Designing a nanobody against a bacterial phosphoglycerate mutase

The target, a 2,3-diphosphoglycerate-dependent phosphoglycerate mutase: MKIYLIRHGESQSNYDKKQGNNYFCGQLDVPLTEKGTRDAQFLQSYFDKHRVQQIYLSDLQRTRQTYNAIFDKDIPAETTALLRERSLGIFEGLHVEDVEQQSEYTHFFNDDNYREFRHSFTQKAPEGESYEDVLARVQHFFEQEVDKSLDSIAIVAHQVVIRCIFVYLGYETKAQVIDKKIENCKPYYVEL

The starting nanobody (VHH): EVQLVESGGGLVQAGGSLRLSCAASGRTSGTYWMGWFRQAPGKERTFVARIEWADGTTYYADSVKGRFTISRDNAKNTVYLQMNSLKPEDTAIYYCAAFASTASGSFTTYWGQGTQVTVSS

Computed backbone of the complex, before any changes:
């Protein structure tokens, strides 16, 4: 089975972070920017050439908007919460500086760029998810929701989800995947 | 662009209850969540509770979980904080907050003026 993995186009939270407006996104249902939509539209010709039989996508707005910009409506598509980005629980929509000032959360910010929290297979924000929690959802998605009789599919999702798909399919180890940059609107090709 | 007005603060004895209200007005269509923060004397402002505007999912700081309940009335653009089993440590200025899109499409937190809650022993 051929699998094309697509991270959504530039979202408003991606843009806001670049402008110094840094809040935790996770499963916040933020939209694409105009640039994010235009970048997704450039993939139309790619998928006209690499036509898929079924599309699976996260039910979040930014992945729906990316799907709508790329794909012909005559291809079957299914949305699922199993492909949502890593939940950041309590922290979603809070500015990073506001969270790091709270004494009960300062331990998440003990290293440069809070890398151990931000990319941990085991750590999670209160009421949030670790990478291992997302990996478990990815396993369930492939085992219970993917039609394995198909020859080619596309998955429109998020950075952590796509990283966990690479781990699940054996393309990356847990240790290596946290350094793998997943670019917006770039097709990644894998086989199941 | 979003204006927030808190009410319901006051003086209460330990073990007592208060209910805070926050009414939102102005440009409210882009609101993602509303919630409460508090600032004790000489301390930084800290998270208390929030409610997602679309689906009503709630989140609480550990220090208030089980004692405080956040709720909403979407028709009135209002959130409530029911505070039970109050402790002297809950003494603070309570700020309503809304996380919402601006007219330019960026997201920010809007703040109310705050309401004083004082819990005496």
């Amino acid at each position: 089975m051929k699998i094309y993995l697509i991270r959504h186009g530039e979202s408003q939270s991606n843009y806001d972070k670049k402008q110094g407006n840094n809040y935790f996104c996770g499963q916040l249902d933020v939209p694409l920017t105009e640039k994010g939509t235009r970048d997704a539209q450039f993939l139309q010709s790619y998928f006209d050439k690499h036509r898929v039989q079924q599309i699976y996508l996260s039910d979040l707005q930014r992945t729906r908007q990316t799907y709508n910009a790329i794909f012909d409506k005559d291809i079957p598509a299914e949305t699922t919460a199993l492909l949502r980005e890593r939940s950041l629980g309590i922290f979603e929509g809070l500015h990073v500086e506001d969270v790091e000032q709270q004494s009960e959360y300062t331990h998440f910010f003990n290293d440069d760029n809070y890398r151990e929290f931000r990319h941990s297979f085991t750590q999670k924000a209160p009421e949030g998810e670790s990478y291992e929690d997302v990996l478990a959802r990815v396993q369930h998605f492939f085992e219970q929701e993917v039609d394995k009789s198909l020859d080619s599919i596309a998955i429109v999702a998020h950075q952590v989800v796509i990283r966990c798909i690479f781990v699940y399919l054996g393309y990356e180890t847990k240790a290596q995947v946290i350094d793998k940059k997943i670019e917006n609107c770039k097709p990644y090709y894998v086989e199941l | 662009e979003v204006q927030l007005v808190e009410s319901g603060g006051g003086l209460v004895q330990a073990g007592g209850s208060l209910r805070l209200s926050c009414a939102a007005s102005g440009r409210t269509s882009g609101t993602y969540w509303m919630g409460w923060f508090r600032q004790a004397p000489g301390k930084e402002r800290t998270f208390v509770a929030r409610i997602e505007w679309a689906d009503g999912t709630t989140y609480y700081a550990d220090s208030v979980k089980g004692r405080f309940t956040i709720s909403r009335d979407n028709a009135k653009n209002t959130v409530y904080l029911q505070m039970n089993s109050l402790k002297p440590e809950d003494t603070a200025i309570y700020y309503c907050a809304a996380f919402a899109s601006t007219a330019s499409g960026s997201f920010t937190t809007y703040w109310g003026q705050g309401t004083q809650v004082t819990v005496s022993s």

Numbering is sequential along each chain shown. The site on the target is mostly loops, including N21, Y23, L28 to P31, G89 to H95 and the region around Q102 and E127, with helical residues such as Q12 and D16 alongside. The nanobody meets it with all three CDR loops and part of its framework, where F37 and F47 rest on target L94 and K65 forms a salt bridge with target E127.

Every structure and every verdict on binding here is computed, not measured. Each variant is made from, and compared with, the best design so far, called the parent sequence. All replacements are in the nanobody.

1. What does E52→Q/Y59→D/T108→I do to the starting design? In CDR2, E52 has no lasting contact with the target, while Y59 lies against target G89, I90 and E127. T108 in CDR3 only grazes target H95. The combination is predicted to be strongly deleterious, and the parent sequence stays. The variant finds no reliable binding position, so there are no new contacts to read. An aspartate at 59 could be repelled by target E127, but the three replacements cannot be judged separately.

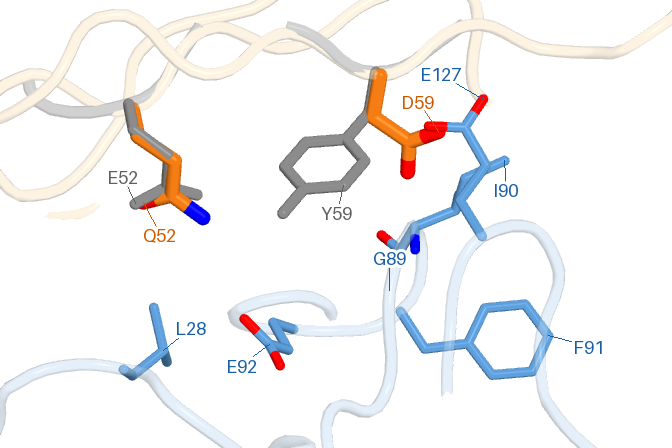
Y59→D and E52→Q, laid onto the parent's pose near target G89, I90 and E127, with old side chains in gray, new ones in orange and target residues in blue. These views use one predicted model apiece and draw its polar contacts as dashes; the text counts only contacts that most of the models share.

2. How does Y32→V/T58→N/S106→D fare? Y32 in CDR1 covers target L28, D29 and V30 and hydrogen-bonds to the backbone of D29. T58 in CDR2 brushes target E127, and S106 in CDR3 hydrogen-bonds to target D16. The modelled interaction gets weaker, and the variant is set aside. V32 hardly reaches target L28, N58 makes no consistent contact, and D106 puts a negative charge beside target D16. Lost packing and charge repulsion are both plausible causes.

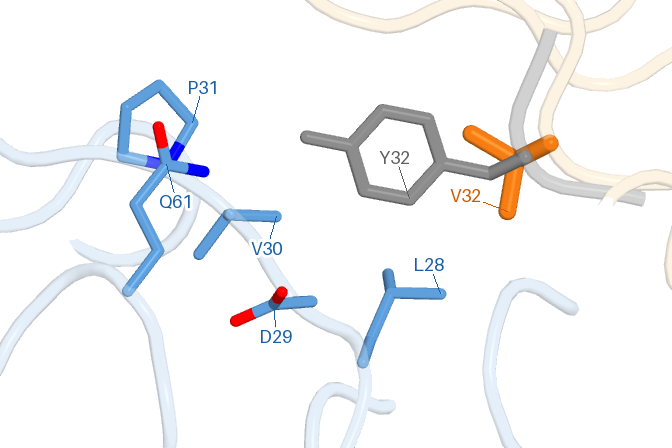
Y32→V beside target L28, D29, V30 and P31.

3. What follows from F107→M? This CDR3 phenylalanine sits against target Q12, Y23, V30 and P31, while its backbone hydrogen-bonds to target D16 and N21. The replacement is predicted to be beneficial, and M107 enters the parent sequence. Methionine keeps those backbone bonds and the packing on Q12, Y23 and V30, though it no longer reaches P31. Elsewhere, the backbone of nanobody D62 gains a hydrogen bond to target E104. A flexible nonpolar chain may settle into this patch more easily than a rigid ring.

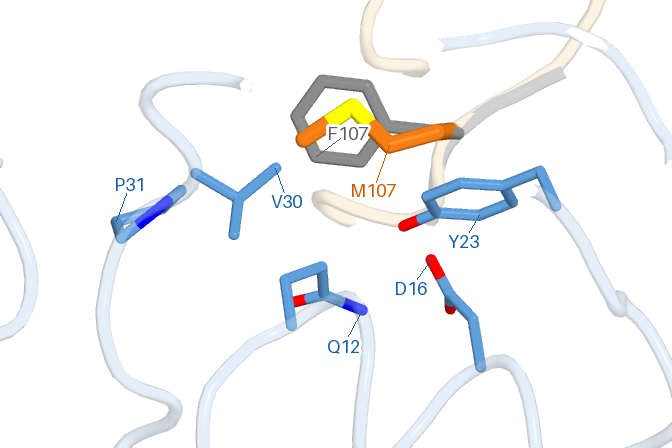
F107→M among target Q12, D16, Y23, V30 and P31.

4. What is the effect of R50→L? R50 in CDR2 hydrogen-bonds to the target backbone at G89, I90 and E92. With leucine the modelled interaction becomes much weaker, so the parent sequence keeps its arginine. No dependable pose emerges. A leucine side chain cannot donate hydrogen bonds, and it would probably leave the backbone carbonyls of this target loop covered but without a partner.

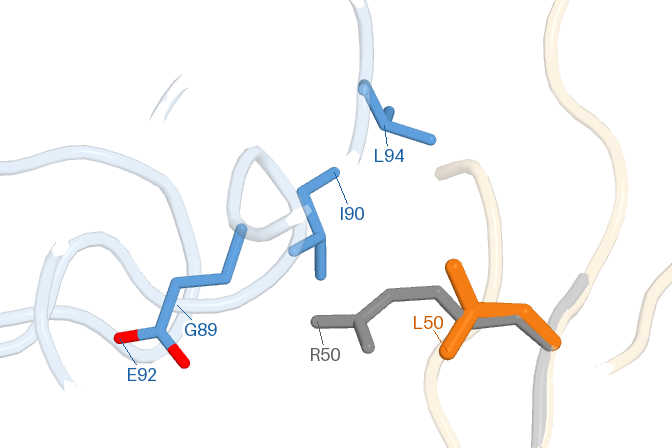
R50→L, laid onto the parent's pose near target G89, I90, E92 and L94.

5. How does the interface respond to F99→H? The CDR3 residue F99 rests on target Y23, L28 and G93. Histidine here is predicted to be highly deleterious and is not kept. The complex has no trustworthy pose from which to read an explanation. One possibility is that a bulky polar ring presses its nitrogens against a largely nonpolar surface that offers them no hydrogen bonds.

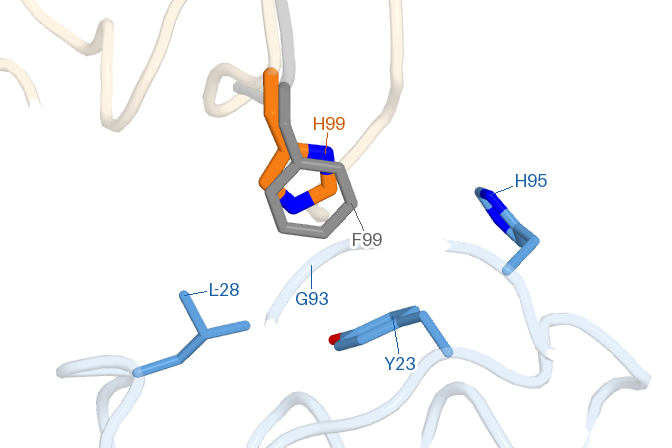
F99→H, laid onto the parent's pose near target Y23, L28, G93 and H95.

6. What comes of Y32→F/S106→E/M107→R? Y32 packs along target L28 to V30 and bonds to the D29 backbone, and S106 bonds to target D16. M107 touches target Q12, Y23 and V30, with its backbone held by D16 and N21. The modelled interaction weakens sharply, leaving the parent sequence unchanged. The variant cannot be placed with confidence. It removes the hydroxyl at 32, brings an acid toward target D16 and puts a charge on a mostly nonpolar patch, and any of these could contribute.

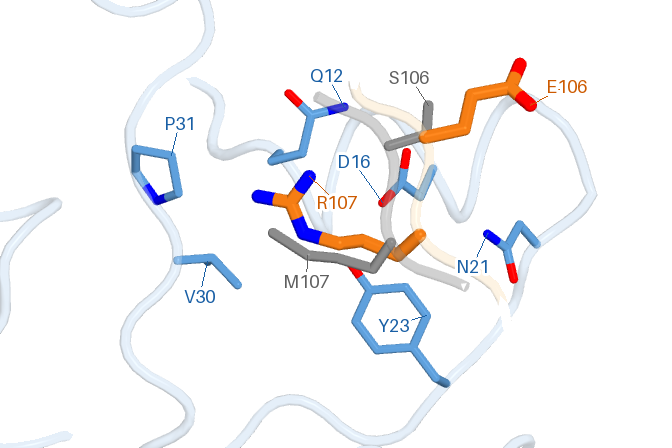
M107→R and S106→E near target Q12, D16, N21, Y23 and V30.

7. Where does R50→V/F99→L/S106→T lead? R50 bonds to the target backbone at G89, I90 and E92, F99 lies on target Y23, L28 and G93, and S106 bonds to target D16. Together the replacements are predicted to be severely deleterious, and the variant is dropped. Again there is no reliable pose. Valine, like leucine in variant 4, cannot supply the hydrogen bonds at 50. That loss could be enough on its own, so the result says little about L99 or T106.

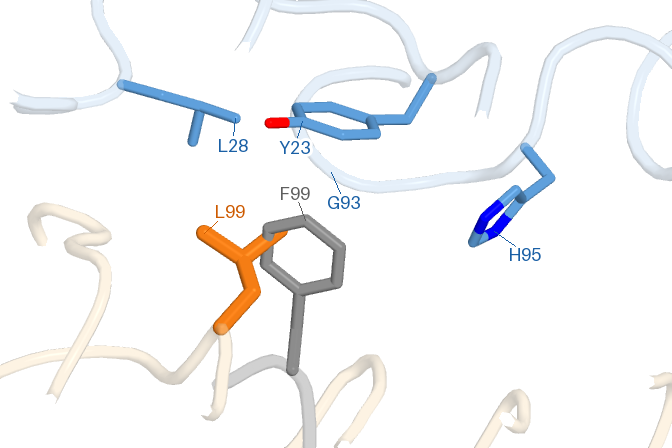
F99→L near target Y23, L28, G93 and H95.

8. What happens with Y59→V? The tyrosine spreads across target G89, I90 and E127. Valine is predicted to be deleterious, and Y59 stays. V59 touches only I90, and other contacts go too: nanobody Y32 loses its bond to the target D29 backbone, nanobody E44 leaves target Q101, and nanobody F47 leaves target L94. These scattered losses suggest that the branched side chain shifts how the nanobody sits, which may matter more than its smaller size.

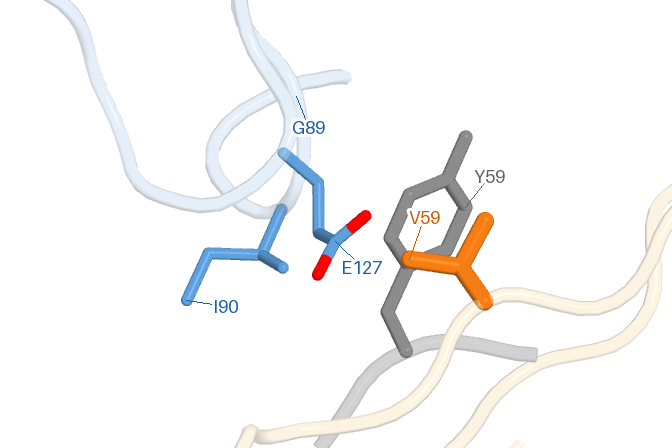
Y59→V beside target G89, I90 and E127.

9. Does T109→S make a difference? T109 in CDR3 makes only glancing contact with target H95. The modelled interaction gets weaker, so threonine is retained. S109 skims target G93 and H95, and nanobody R50 loses its hydrogen bond to the target I90 backbone. The threonine methyl group may help to hold CDR3 in shape, although the local contacts do little to explain the result.

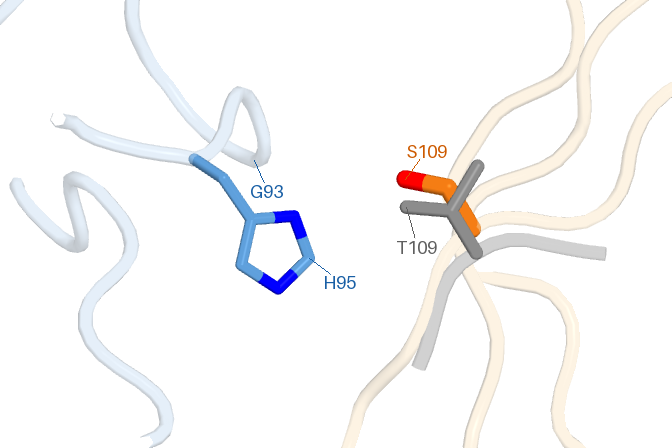
T109→S near target G93 and H95.

10. What does R50→K bring? The arginine donates hydrogen bonds to the target backbone at G89, I90 and E92. Lysine strengthens the modelled interaction, and K50 joins M107 in the parent sequence. It bonds to the backbone of I90 and E92 and also packs against I90, while the bond to G89 is gone. Unlike leucine or valine, it preserves a positively charged donor, and its slimmer tip may fit the loop better than that of arginine.

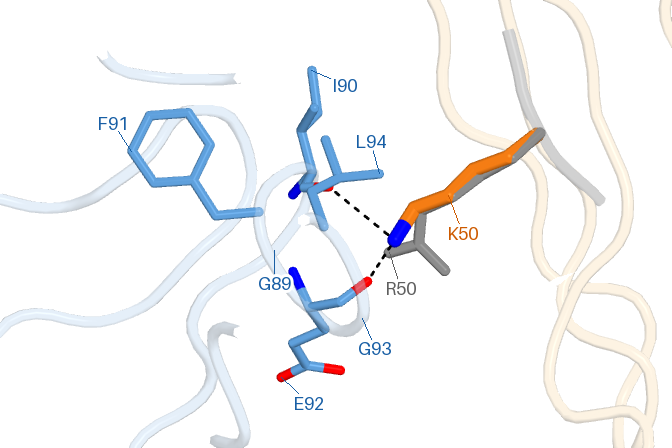
R50→K against the target loop from G89 to L94.

11. How does F99→S compare with the parent sequence? F99 still contacts target Y23, L28 and G93. The replacement is predicted to be neutral and is not carried forward. S99 barely reaches G93. Nanobody M107 trades target Q12 and V30 for G93 and H95, and nanobody E44 gains contact with target Q102. CDR3 seems to rearrange and make up for the missing ring. A small polar residue may leave room for this where histidine does not, though variant 5 also had a different parent sequence.

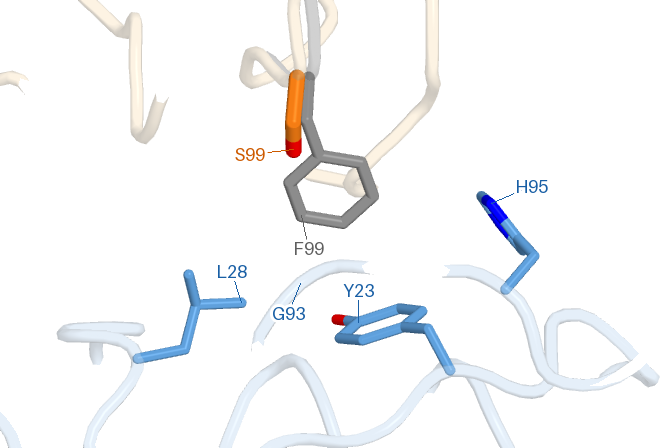
F99→S near target Y23, L28, G93 and H95.

12. What changes with T58→I? T58 lies at the edge of the interface, just brushing target E127. The modelled interaction stays about the same, and the parent sequence stands. I58 makes no persistent contact with the target, so its added nonpolar surface apparently has nothing to pack against.

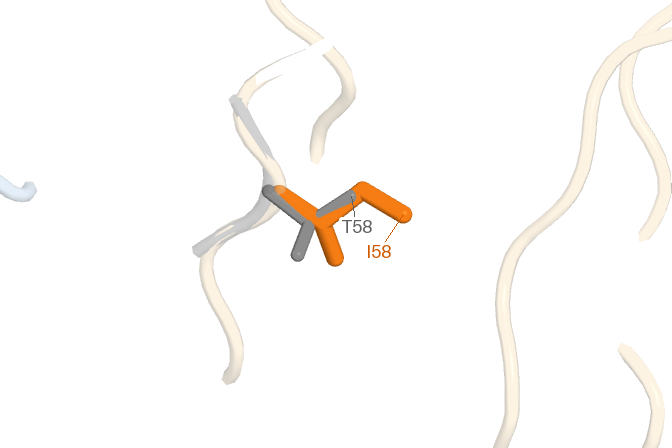
T58→I, with no target residue close enough to be drawn.

13. What is the result of W33→Y? W33 in CDR1 lies on target G93 and L94 and hydrogen-bonds to the G93 backbone. This exchange of aromatics is predicted to be deleterious, so tryptophan remains. Y33 has the same partners and also bonds to the G93 backbone, so the contacts do not account for the loss. The broader indole ring may simply cover this surface more closely.

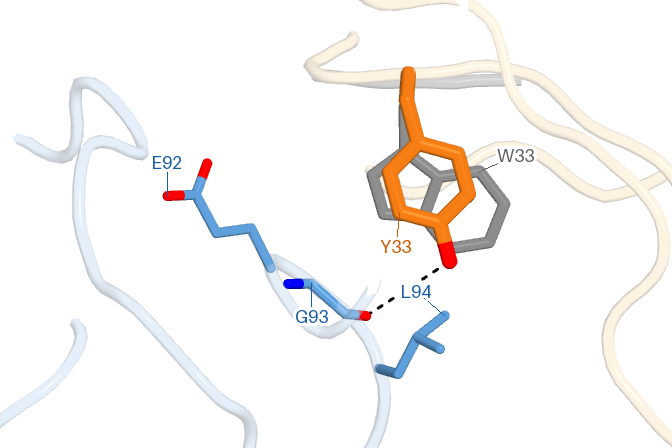
W33→Y beside target E92, G93 and L94.

14. How does Y59→W turn out? Y59 is in contact with target G89, I90 and E127. The prediction is neutral, and tyrosine is kept. W59 meets the same residues, and nanobody F99 picks up a contact with target H95. There appears to be room for a larger ring at 59, but little to gain from it.

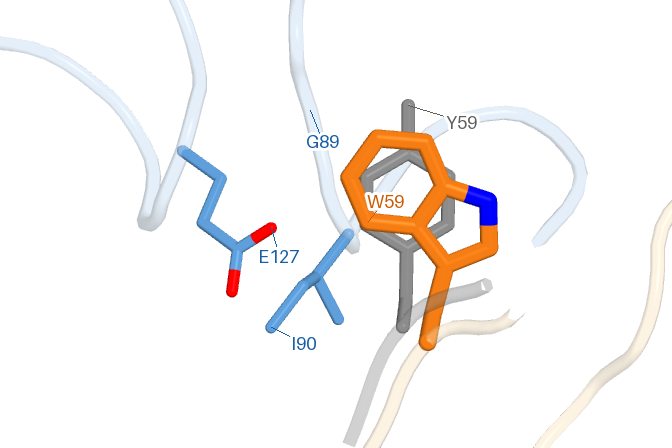
Y59→W beside target G89, I90 and E127.

15. What does F99→L/T102→S/M107→L do to the interface? All three lie in CDR3. F99 packs against target Y23, L28 and G93, and T102 has no stable contact. M107 rests on target Q12, Y23 and V30, with its backbone bonded to D16 and N21. The set is predicted to be beneficial and becomes the new parent sequence. L99 holds on to L28 and G93, S102 stays clear of the target, and L107 keeps Y23, V30 and the backbone bonds. Nanobody Y32 no longer packs against target D29. With contacts lost rather than added, the gain may come from a more comfortable fit of the loop, but no single replacement can be credited.

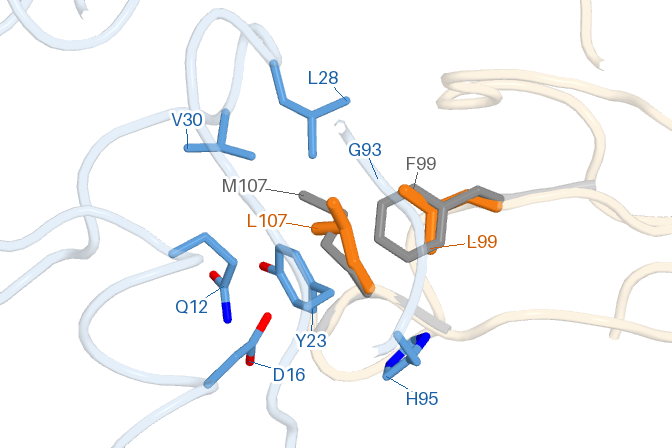
M107→L and F99→L among target Q12, D16, Y23, L28, V30 and G93.

16. What about Y59→G? The tyrosine ring still spans target G89, I90 and E127. Removing it is predicted to be neutral, and the parent sequence is left as it is. G59 scarcely touches I90, and nanobody F47 loses that residue as well. However, nanobody K50 gains packing on target L94, and the backbone of nanobody S63 bonds to target E104. These gains may offset the losses. The ring is dispensable in this parent sequence, which suggests that the result with valine reflects more than lost bulk.

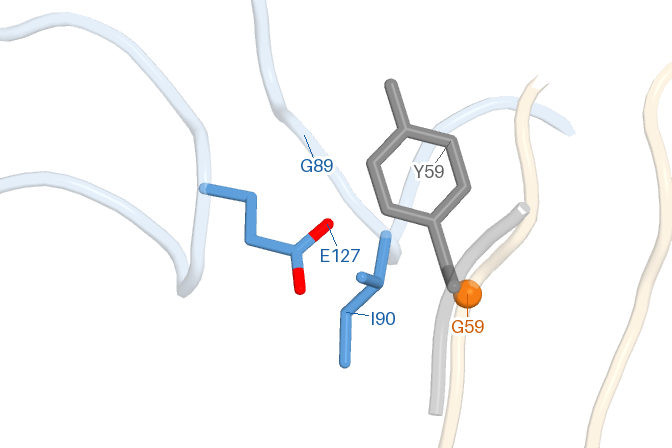
Y59→G beside target G89, I90 and E127.

17. What is the outcome of L107→Y? L107 packs against target Y23 and V30, and its backbone bonds to target D16 and N21. The modelled interaction becomes far weaker, and leucine stays. Y107 keeps those contacts and adds target Q12, while nanobody E44 gains a bond to the target S103 backbone. Yet nanobody Y32 loses target V30, nanobody F47 loses target L94, and nanobody D62 loses its backbone bond to target E104. The large ring probably fits only by pushing the rest of the nanobody out of place, in keeping with the preference for methionine over phenylalanine in variant 3.

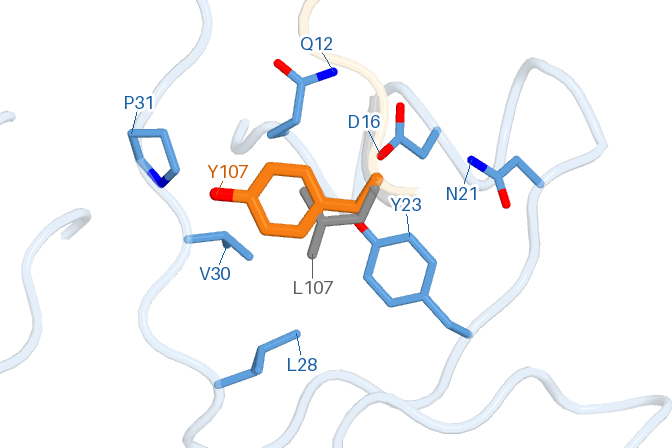
L107→Y among target Q12, D16, N21, Y23 and V30.

The best design overall is variant 15, which differs from the start by R50→K/F99→L/T102→S/F107→L. Its modelled interaction is far stronger than that of the starting nanobody, and its interface is predicted with confidence.

Its sequence: EVQLVESGGGLVQAGGSLRLSCAASGRTSGTYWMGWFRQAPGKERTFVAKIEWADGTTYYADSVKGRFTISRDNAKNTVYLQMNSLKPEDTAIYYCAALASSASGSLTTYWGQGTQVTVSS

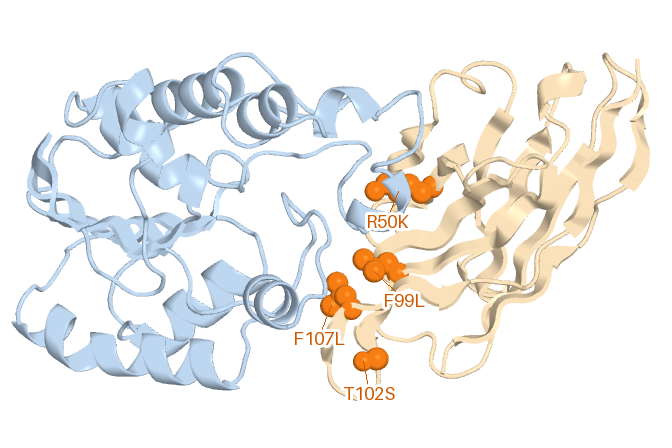
The final complex, with the target in pale blue, the nanobody in pale orange and the side chains that differ from the start as orange spheres.

What, then, does this target want from a binder? At nanobody position 50 the predictions favor a positively charged hydrogen-bond donor, lysine ahead of arginine, facing the target backbone at I90 and E92. At 107 they favor a nonpolar, nonaromatic side chain such as methionine or leucine on target Y23 and V30, with its backbone bonded to target D16 and N21. They prefer tryptophan to tyrosine at 33, over target G93 and L94, and threonine to serine at 109, beside target H95.

The best design also keeps Y32 on target L28 and V30, and S106 bonded to target D16, though neither is tested alone. The framework contacts, including F37 and F47 on target L94 and K65 with target E127, are never varied. There is more freedom at 58, at 59, which accepts tyrosine, tryptophan or glycine, and at 99, which accepts phenylalanine, leucine or serine.

The predictions argue against a nonpolar residue at 50, an aromatic ring at 107, histidine at 99 and valine at 59. Acids facing target D16 or E127 and a charge at 107 also look unfavorable, although that evidence comes only from combined replacements.